Side-chain changes in a minibinder against a bacterial cyclophilin-like protein

The target was a cyclophilin-like domain-containing protein from bacteria, and the sequence used may be just one domain of it. All structures and contacts here were computed, and every binding outcome is a prediction drawn from a modeled interface, not a measurement.

Target sequence: MPLMPQTTFAQQQTPSNGQERGMNISMLAGDKVVTFHLEDSATTRDFVAMLPLELRLEDYAATEKIGTLPRKLDVSGAAAGSTPVEGDIAYYAPWGNLAIYHKGFEYSPGLVRLGRIKSGIETIRKPGAVAVRFEVTKD

Starting design, 85 residues: ESLEEKKEKAKEKLKKIYEYYIEEAKKLKNPKLREELIKILKDQFERKMKQVKKIEEEDVEQLKKIVEHFEKNSKKLLEEYEEKQ

In silico complex, binder last:
Amino acid sequence: MPLMPQTTFAQQQTPSNGQERGMNISMLAGDKVVTFHLEDSATTRDFVAMLPLELRLEDYAATEKIGTLPRKLDVSGAAAGSTPVEGDIAYYAPWGNLAIYHKGFEYSPGLVRLGRIKSGIETIRKPGAVAVRFEVTKD
Amino acid sequence: ESLEEKKEKAKEKLKKIYEYYIEEAKKLKNPKLREELIKILKDQFERKMKQVKKIEEEDVEQLKKIVEHFEKNSKKLLEEYEEKQ
């Protein structure tokens, strides 16, 4: 069951507690763009603070593309692990890498979910290592 | 060599790497750091074993990457924990 009524409308959803609903980011891969919506957390704020960020992503385990971040992210308040599903973008804390899933996998201790792909998943599915640039999505 | 034989070889390599780094982790003097590292290595080893199990014929080249990734990152983890104590 949803926690809130659907009639709290998009332009007029008004939780007046000053909360942010997350952040949108873009990943540029040549002429392709993948967009993501990130949940609001200590970990996602720390990741966004690194942007713009260039990485080389490579295929891993037939489920995901991964790239090592230049430093560890703050995992304060994160769950002990998560079960990734297709379209998740996550941070694997034990090894300090970003993981972008194009196929689900079993529960993974230390995997911190950051958010979801909004568009462009075929760029993630396409085999091959790829040089990418992550940026905050401009309005 | 069949897919299942390749998977078994990958599992054997993972087990050898795991055993080595568990023994190294047990040498840490700080008991909190020791327990943390052993748990991380165990969770990662189990994750890698499950990843090998799910590999299909068309993705057989991923077996090598799974093993190499586990070894490289286990080494980095041990070095980081040795530096902390």

The starting design faced the target with its second and third helices. From helix 2, Q44 hydrogen-bonded to target W95, while K48 and Q51 both hydrogen-bonded to target Y60. Binder R47 lay against target Y92, with a salt bridge to E64 and a hydrogen bond to Y101. Binder K50 and K54 paired with target E106, and binder D43 rested against target P109.

In the following loop, binder D59 touched target A62. From helix 3, Q62 and I66 covered target Y60 and A61, binder H69 met both Y60 and W95, and binder N73 leaned on W95. Farther along, binder E80 formed a salt bridge with target K72.

Every change was made in the binder and compared with the template, meaning the leading design at that moment, initially the starting design.

Trial 1, Q51K, was predicted to diminish binding sharply. This helix 2 glutamine had hydrogen-bonded to target Y60 and fitted against Y60, A61 and F105. With lysine, the model could not place the binder reliably. A longer, charged side chain may have been a poor match for that largely nonpolar niche.

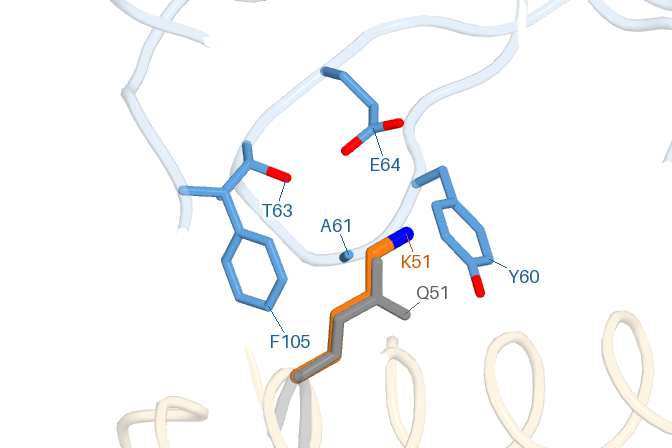
Q51K overlaid on the template's pose near target Y60, A61, E64 and F105, with the old side chain gray, the new one orange and target residues blue. In every panel, a dashed line is a polar contact in that particular model; some don't hold up in repeat predictions, and the text doesn't count them.

In trial 2, H69A, predicted binding was greatly reduced. The histidine on helix 3 had touched the target aromatics Y60 and W95, and no dependable complex emerged without it. Alanine was probably too small to span the two rings.

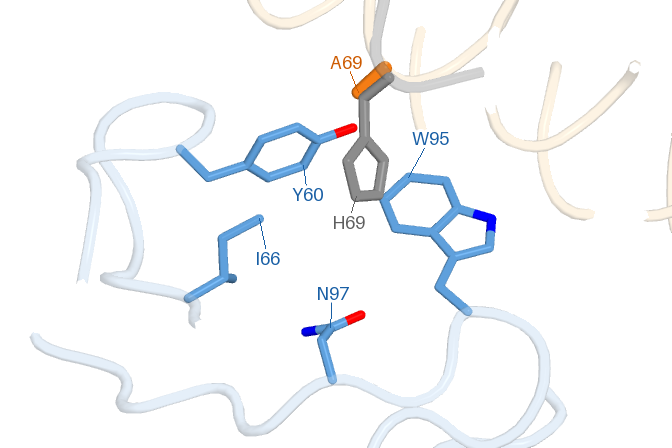
H69A with target Y60, I66, W95 and N97.

Trial 3 made I40T, which was predicted to be strongly deleterious. The helix 2 isoleucine had only grazed target P94, yet the threonine variant had no well-defined binding position. So faint a contact does not explain the result, though the smaller, polar threonine might have supported the helix less well.

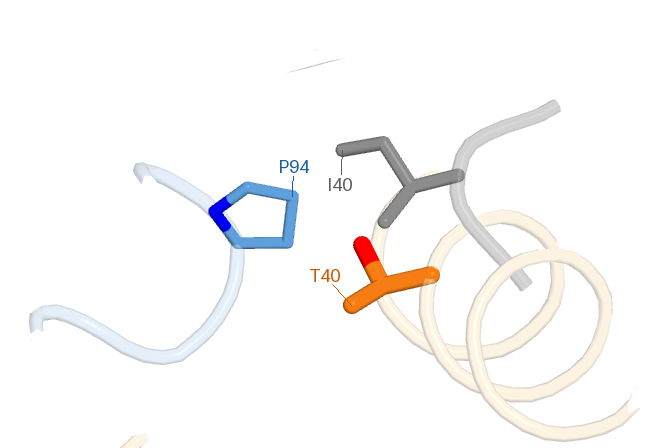
I40T beside target P94.

With D59N in trial 4, the binder was far less likely to bind, by the model. The loop aspartate had rested against target A62, and the asparagine variant could not be positioned with confidence. The change removed a negative charge while keeping nearly the same shape. The charge may have helped organize the binder's loop, but the contact with A62 offered no explanation.

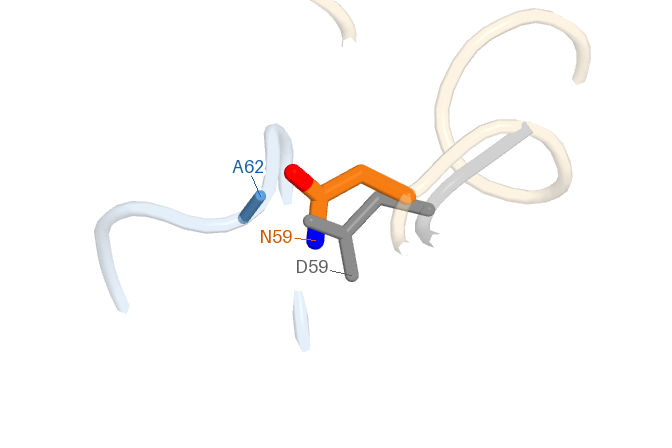
D59N overlaid on the template's pose, next to target A62.

Trial 5, K50R, left predicted binding essentially unchanged. The helix 2 lysine had lain along target E106 and formed a salt bridge with it. Arginine kept the bridge without the close packing, suggesting that either positive side chain could serve. The template kept its lysine.

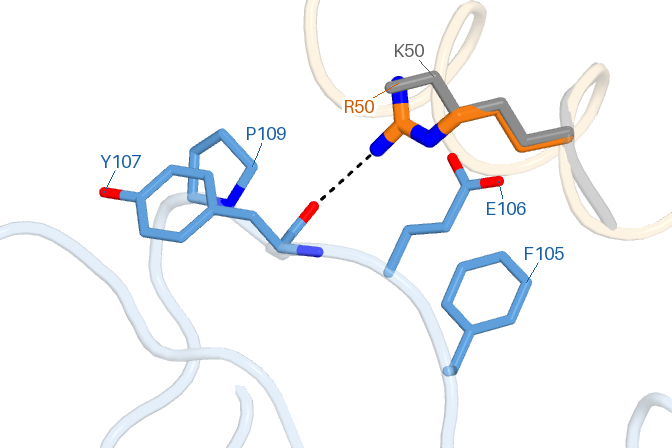
K50R with target F105, E106, Y107 and P109.

H69K, in trial 6, was predicted to weaken binding severely. Where histidine had met target Y60 and W95, lysine left the binder's placement uncertain. It had the reach that alanine lacked, but a flexible, charged chain was presumably no substitute for a compact ring.

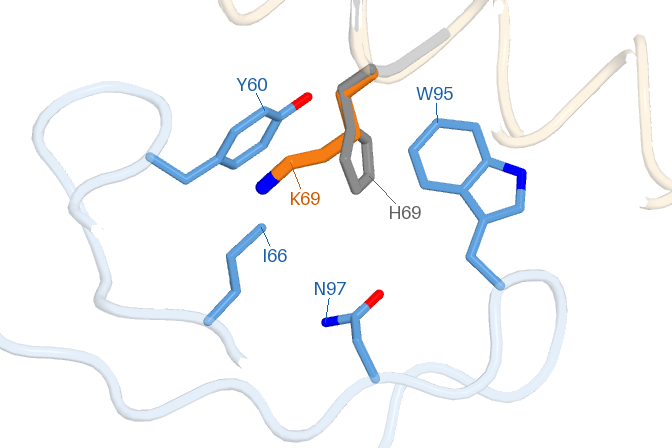
H69K overlaid on the template's pose, among target Y60, I66, W95 and N97.

Trial 7 introduced K65R, and predicted binding fell steeply. This helix 3 lysine had been only marginally in contact with target D59 and Y60. Arginine preserved the charge, but no reliable complex was obtained. Its broader tip may have been hard to accommodate, although the original contacts were too slight to show why.

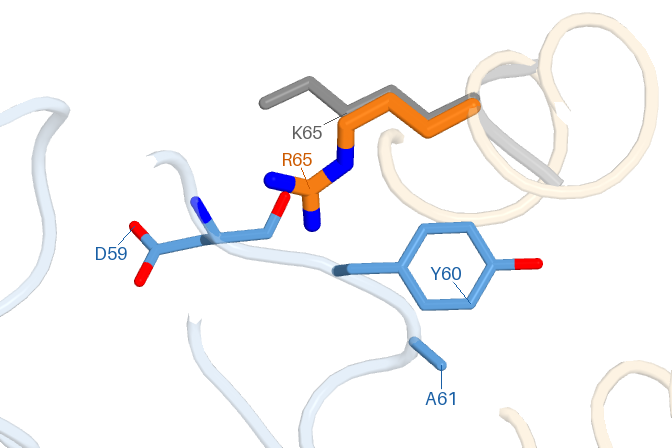
K65R overlaid on the template's pose, near target D59, Y60 and A61.

In trial 8, K65Y was predicted to be highly deleterious. Tyrosine put a neutral ring where lysine had brushed target D59 and Y60, and the binder again lacked a convincing placement. Lost charge could not account for both results at this position, so the bulkier ends of the two replacements were a more plausible common cause.

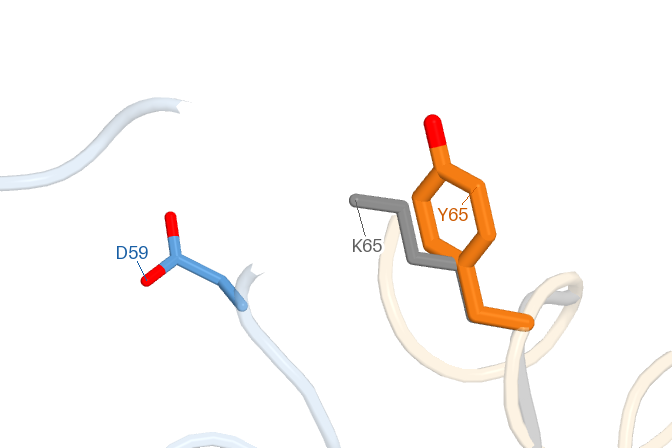
K65Y overlaid on the template's pose, beside target D59.

Trial 9, N73D, made the design much less likely to bind, by the model. The helix 3 asparagine had leaned on target W95, whereas the aspartate variant gave no trustworthy arrangement. The two side chains are similar in size, so the likely cost was a negative charge, which prefers water, next to the tryptophan ring.

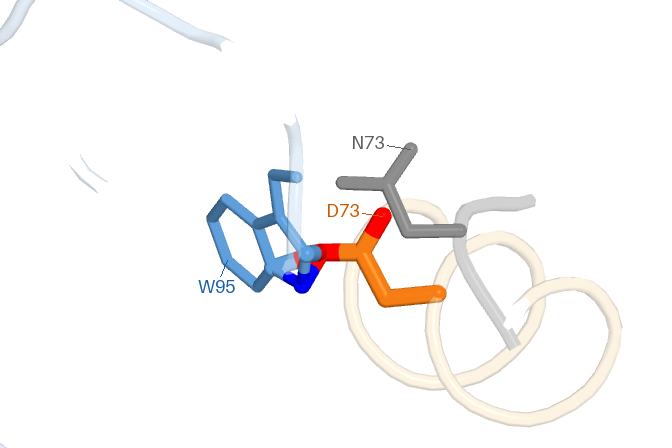
N73D next to target W95.

For H69Y in trial 10, predicted binding was drastically reduced. Tyrosine offered a ring in place of the histidine that touched target Y60 and W95, but the model could not settle on a complex. With alanine and lysine also disfavored, the site appeared to need histidine's particular size and polarity, beyond aromatic character alone.

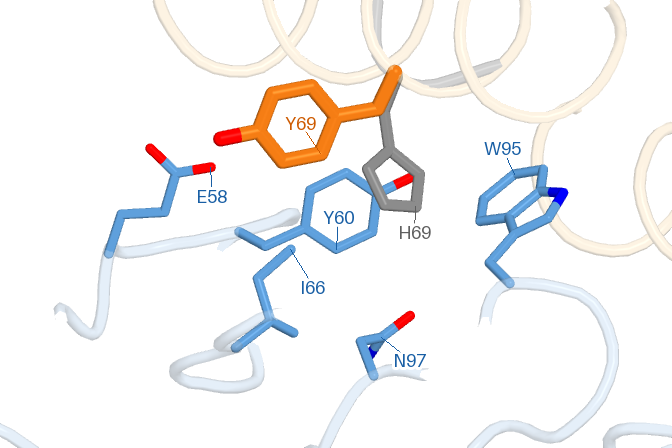
H69Y overlaid on the template's pose, with target E58, Y60, I66, W95 and N97.

Trial 11, F70I, was predicted to diminish binding by a wide margin. The helix 3 phenylalanine had made no consistent contact with the target, yet isoleucine left the binding position unresolved. Direct contacts did not explain this. The large ring may have helped hold the binder's helices together in a way that a smaller, branched side chain could not.

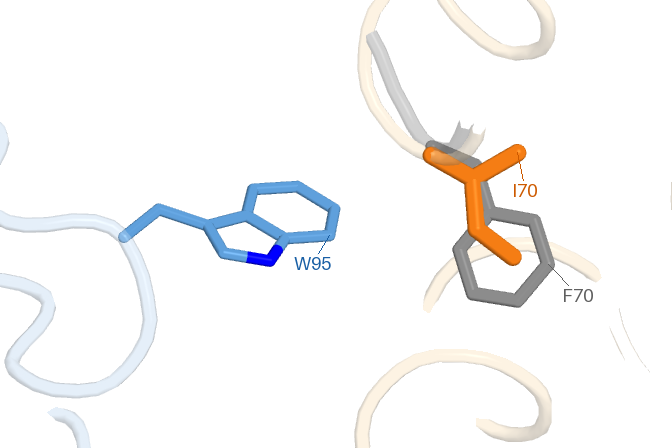
F70I overlaid on the template's pose, near target W95.

Trial 12, K48Q, was predicted to boost binding greatly. The helix 2 lysine had hydrogen-bonded to target Y60 and lain against both Y60 and W95. Glutamine kept the hydrogen bond and the W95 contact, while giving up the packing against Y60. A shorter, neutral amide probably suited this aromatic surface because it could hydrogen-bond without partly burying a charge.

The surrounding contacts shifted as well. Binder I55 came against target A61, and binder K65 gained a salt bridge to target E58 and a hydrogen bond to the backbone of target D59. Binder Q51 lost its hold on target Y60. The K48Q design became the template.

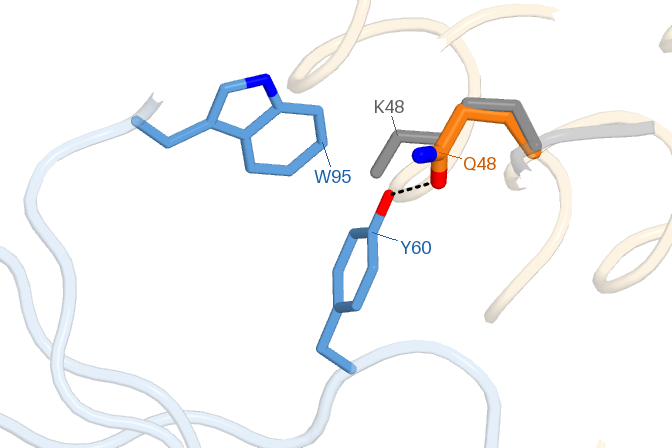
K48Q with target Y60 and W95.

Trial 13 applied K50R to the new template, where it was predicted to be neutral. Lysine had touched target F105 and paired with E106, and arginine retained only the salt bridge. As in trial 5, the charge pair seemed to matter more than the packing around it. The change was not kept.

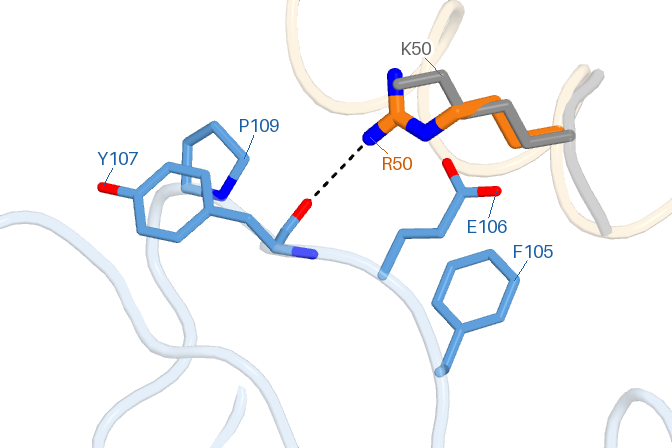
K50R in the K48Q template, with target F105, E106, Y107 and P109.

In trial 14, Q44E was predicted to weaken binding. On helix 2, glutamate sat against target W95 and hydrogen-bonded to it just as glutamine had. The losses came elsewhere, as binder R47 gave up its hydrogen bond to target Y101 and binder K65 its bond to the backbone of target D59. A negative charge beside W95 may have been unfavorable and nudged the interface out of alignment. The template stayed as it was.

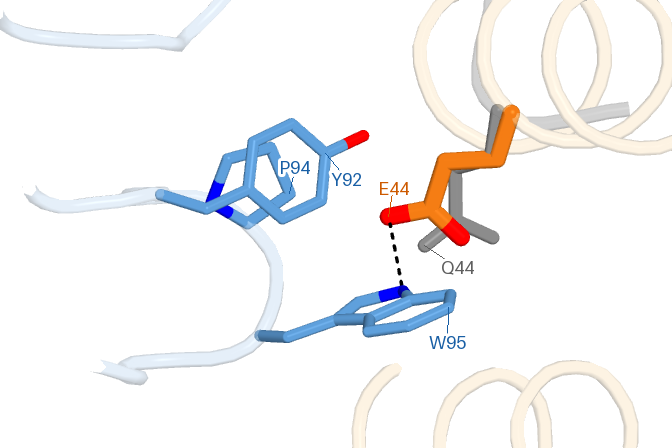
Q44E with target Y92, P94 and W95.

Trial 15, I38M, made no appreciable difference to predicted binding. Neither isoleucine nor methionine at this helix 2 position had a lasting contact with the target. One hydrophobic side chain could apparently stand in for another away from the interface, and the template kept isoleucine.

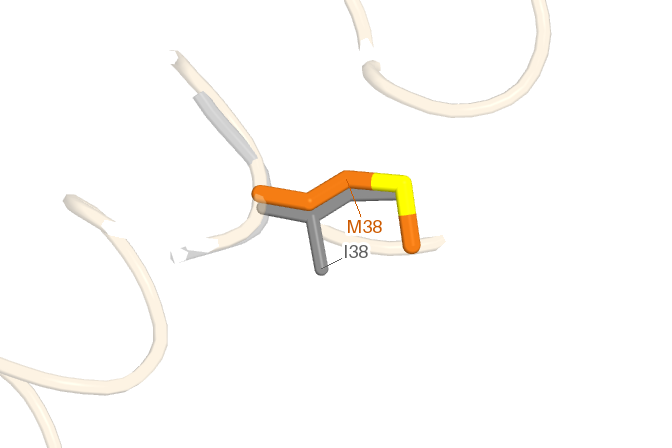
I38M, with no target residue close enough to be drawn.

With F70W in trial 16, predicted binding was about the same. Phenylalanine in this template had just skimmed target W95, and so did tryptophan. Binder Q51 regained its hydrogen bond and packing with target Y60, but hydrogen bonds were lost from binder Q44 to target W95 and from binder R47 to target Y101 and S108. These shifts may have offset one another. The result fitted a preference for a large aromatic residue here, although isoleucine had been tested in a different template. The change was not carried forward.

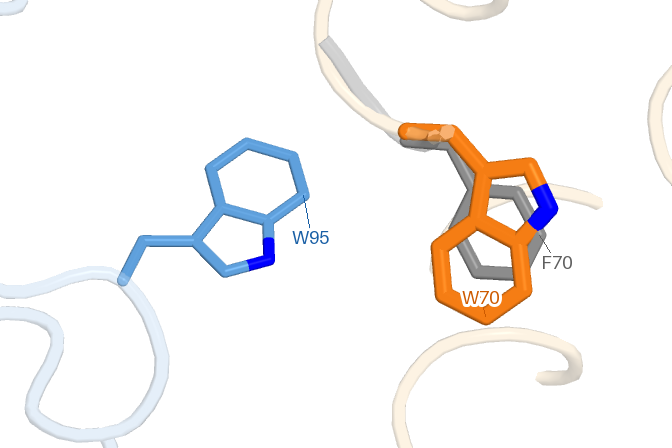
F70W beside target W95.

Trial 17, Q44P, was predicted to strengthen binding. Glutamine had touched target W95 and hydrogen-bonded to it. Proline gave up that bond but nestled against both P94 and W95, while binder R47 gained packing against target S108 and binder F70 settled onto W95. Proline often disrupts a helix, but here its compact, nonpolar ring seemed to complement the target's two rings. Since glutamate had kept the hydrogen bond and fared worse, an uncharged, close fit probably counted for more than that bond. This design became the template.

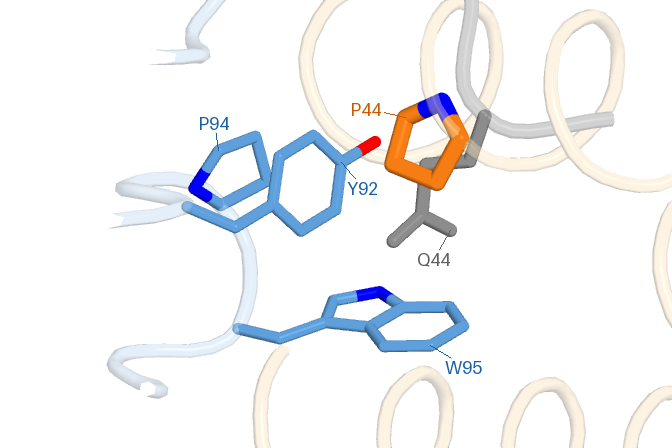
Q44P with target Y92, P94 and W95.

The best design overall was K48Q+Q44P. Its interface was modeled with confidence, and its predicted binding was much improved over the start, with K48Q providing the larger step.

Final design: ESLEEKKEKAKEKLKKIYEYYIEEAKKLKNPKLREELIKILKDPFERQMKQVKKIEEEDVEQLKKIVEHFEKNSKKLLEEYEEKQ

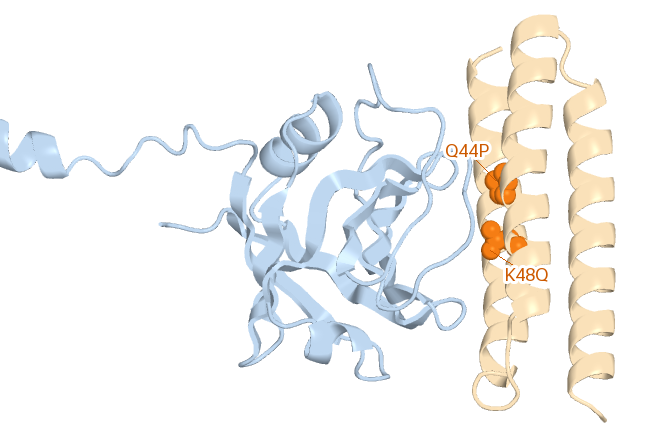
The whole final complex, with the target pale blue, the binder pale orange and the side chains that differ from the start as orange spheres.

For this target, the predictions favored a close, largely uncharged fit around Y60, A61, P94 and W95. On the binder, that meant compact proline at 44 against P94 and W95, a neutral amide at 48 hydrogen-bonding to Y60, and glutamine at 51 against A61 and F105. Helix 3 did best with histidine at 69, which touched Y60 and W95 and, in the final design, hydrogen-bonded to target E58. A large aromatic residue at 70 and neutral asparagine at 73 completed the cover over W95.

Positive side chains were favored where the target offered acidic partners: lysine at binder 65 for E58, and lysine or arginine at binder 50 for E106. Binder R47 and K54 also paired with target E64 and E106, binder E80 with target K72, and binder I55, Q62 and I66 bordered target A61. None of those six was varied, so their value was suggested only by the modeled contacts.

The predictions argued against glutamate at binder 44 or aspartate at 73 beside W95, lysine at 48 or 51 beside Y60, bulkier ends at 65, and alanine, lysine or tyrosine at 69. They also favored leaving binder I40 and D59 alone and avoiding isoleucine at 70, despite the sparse contacts there. All the steep losses arose in the starting design, which may have been easy to dislodge, so their size might differ in the final one.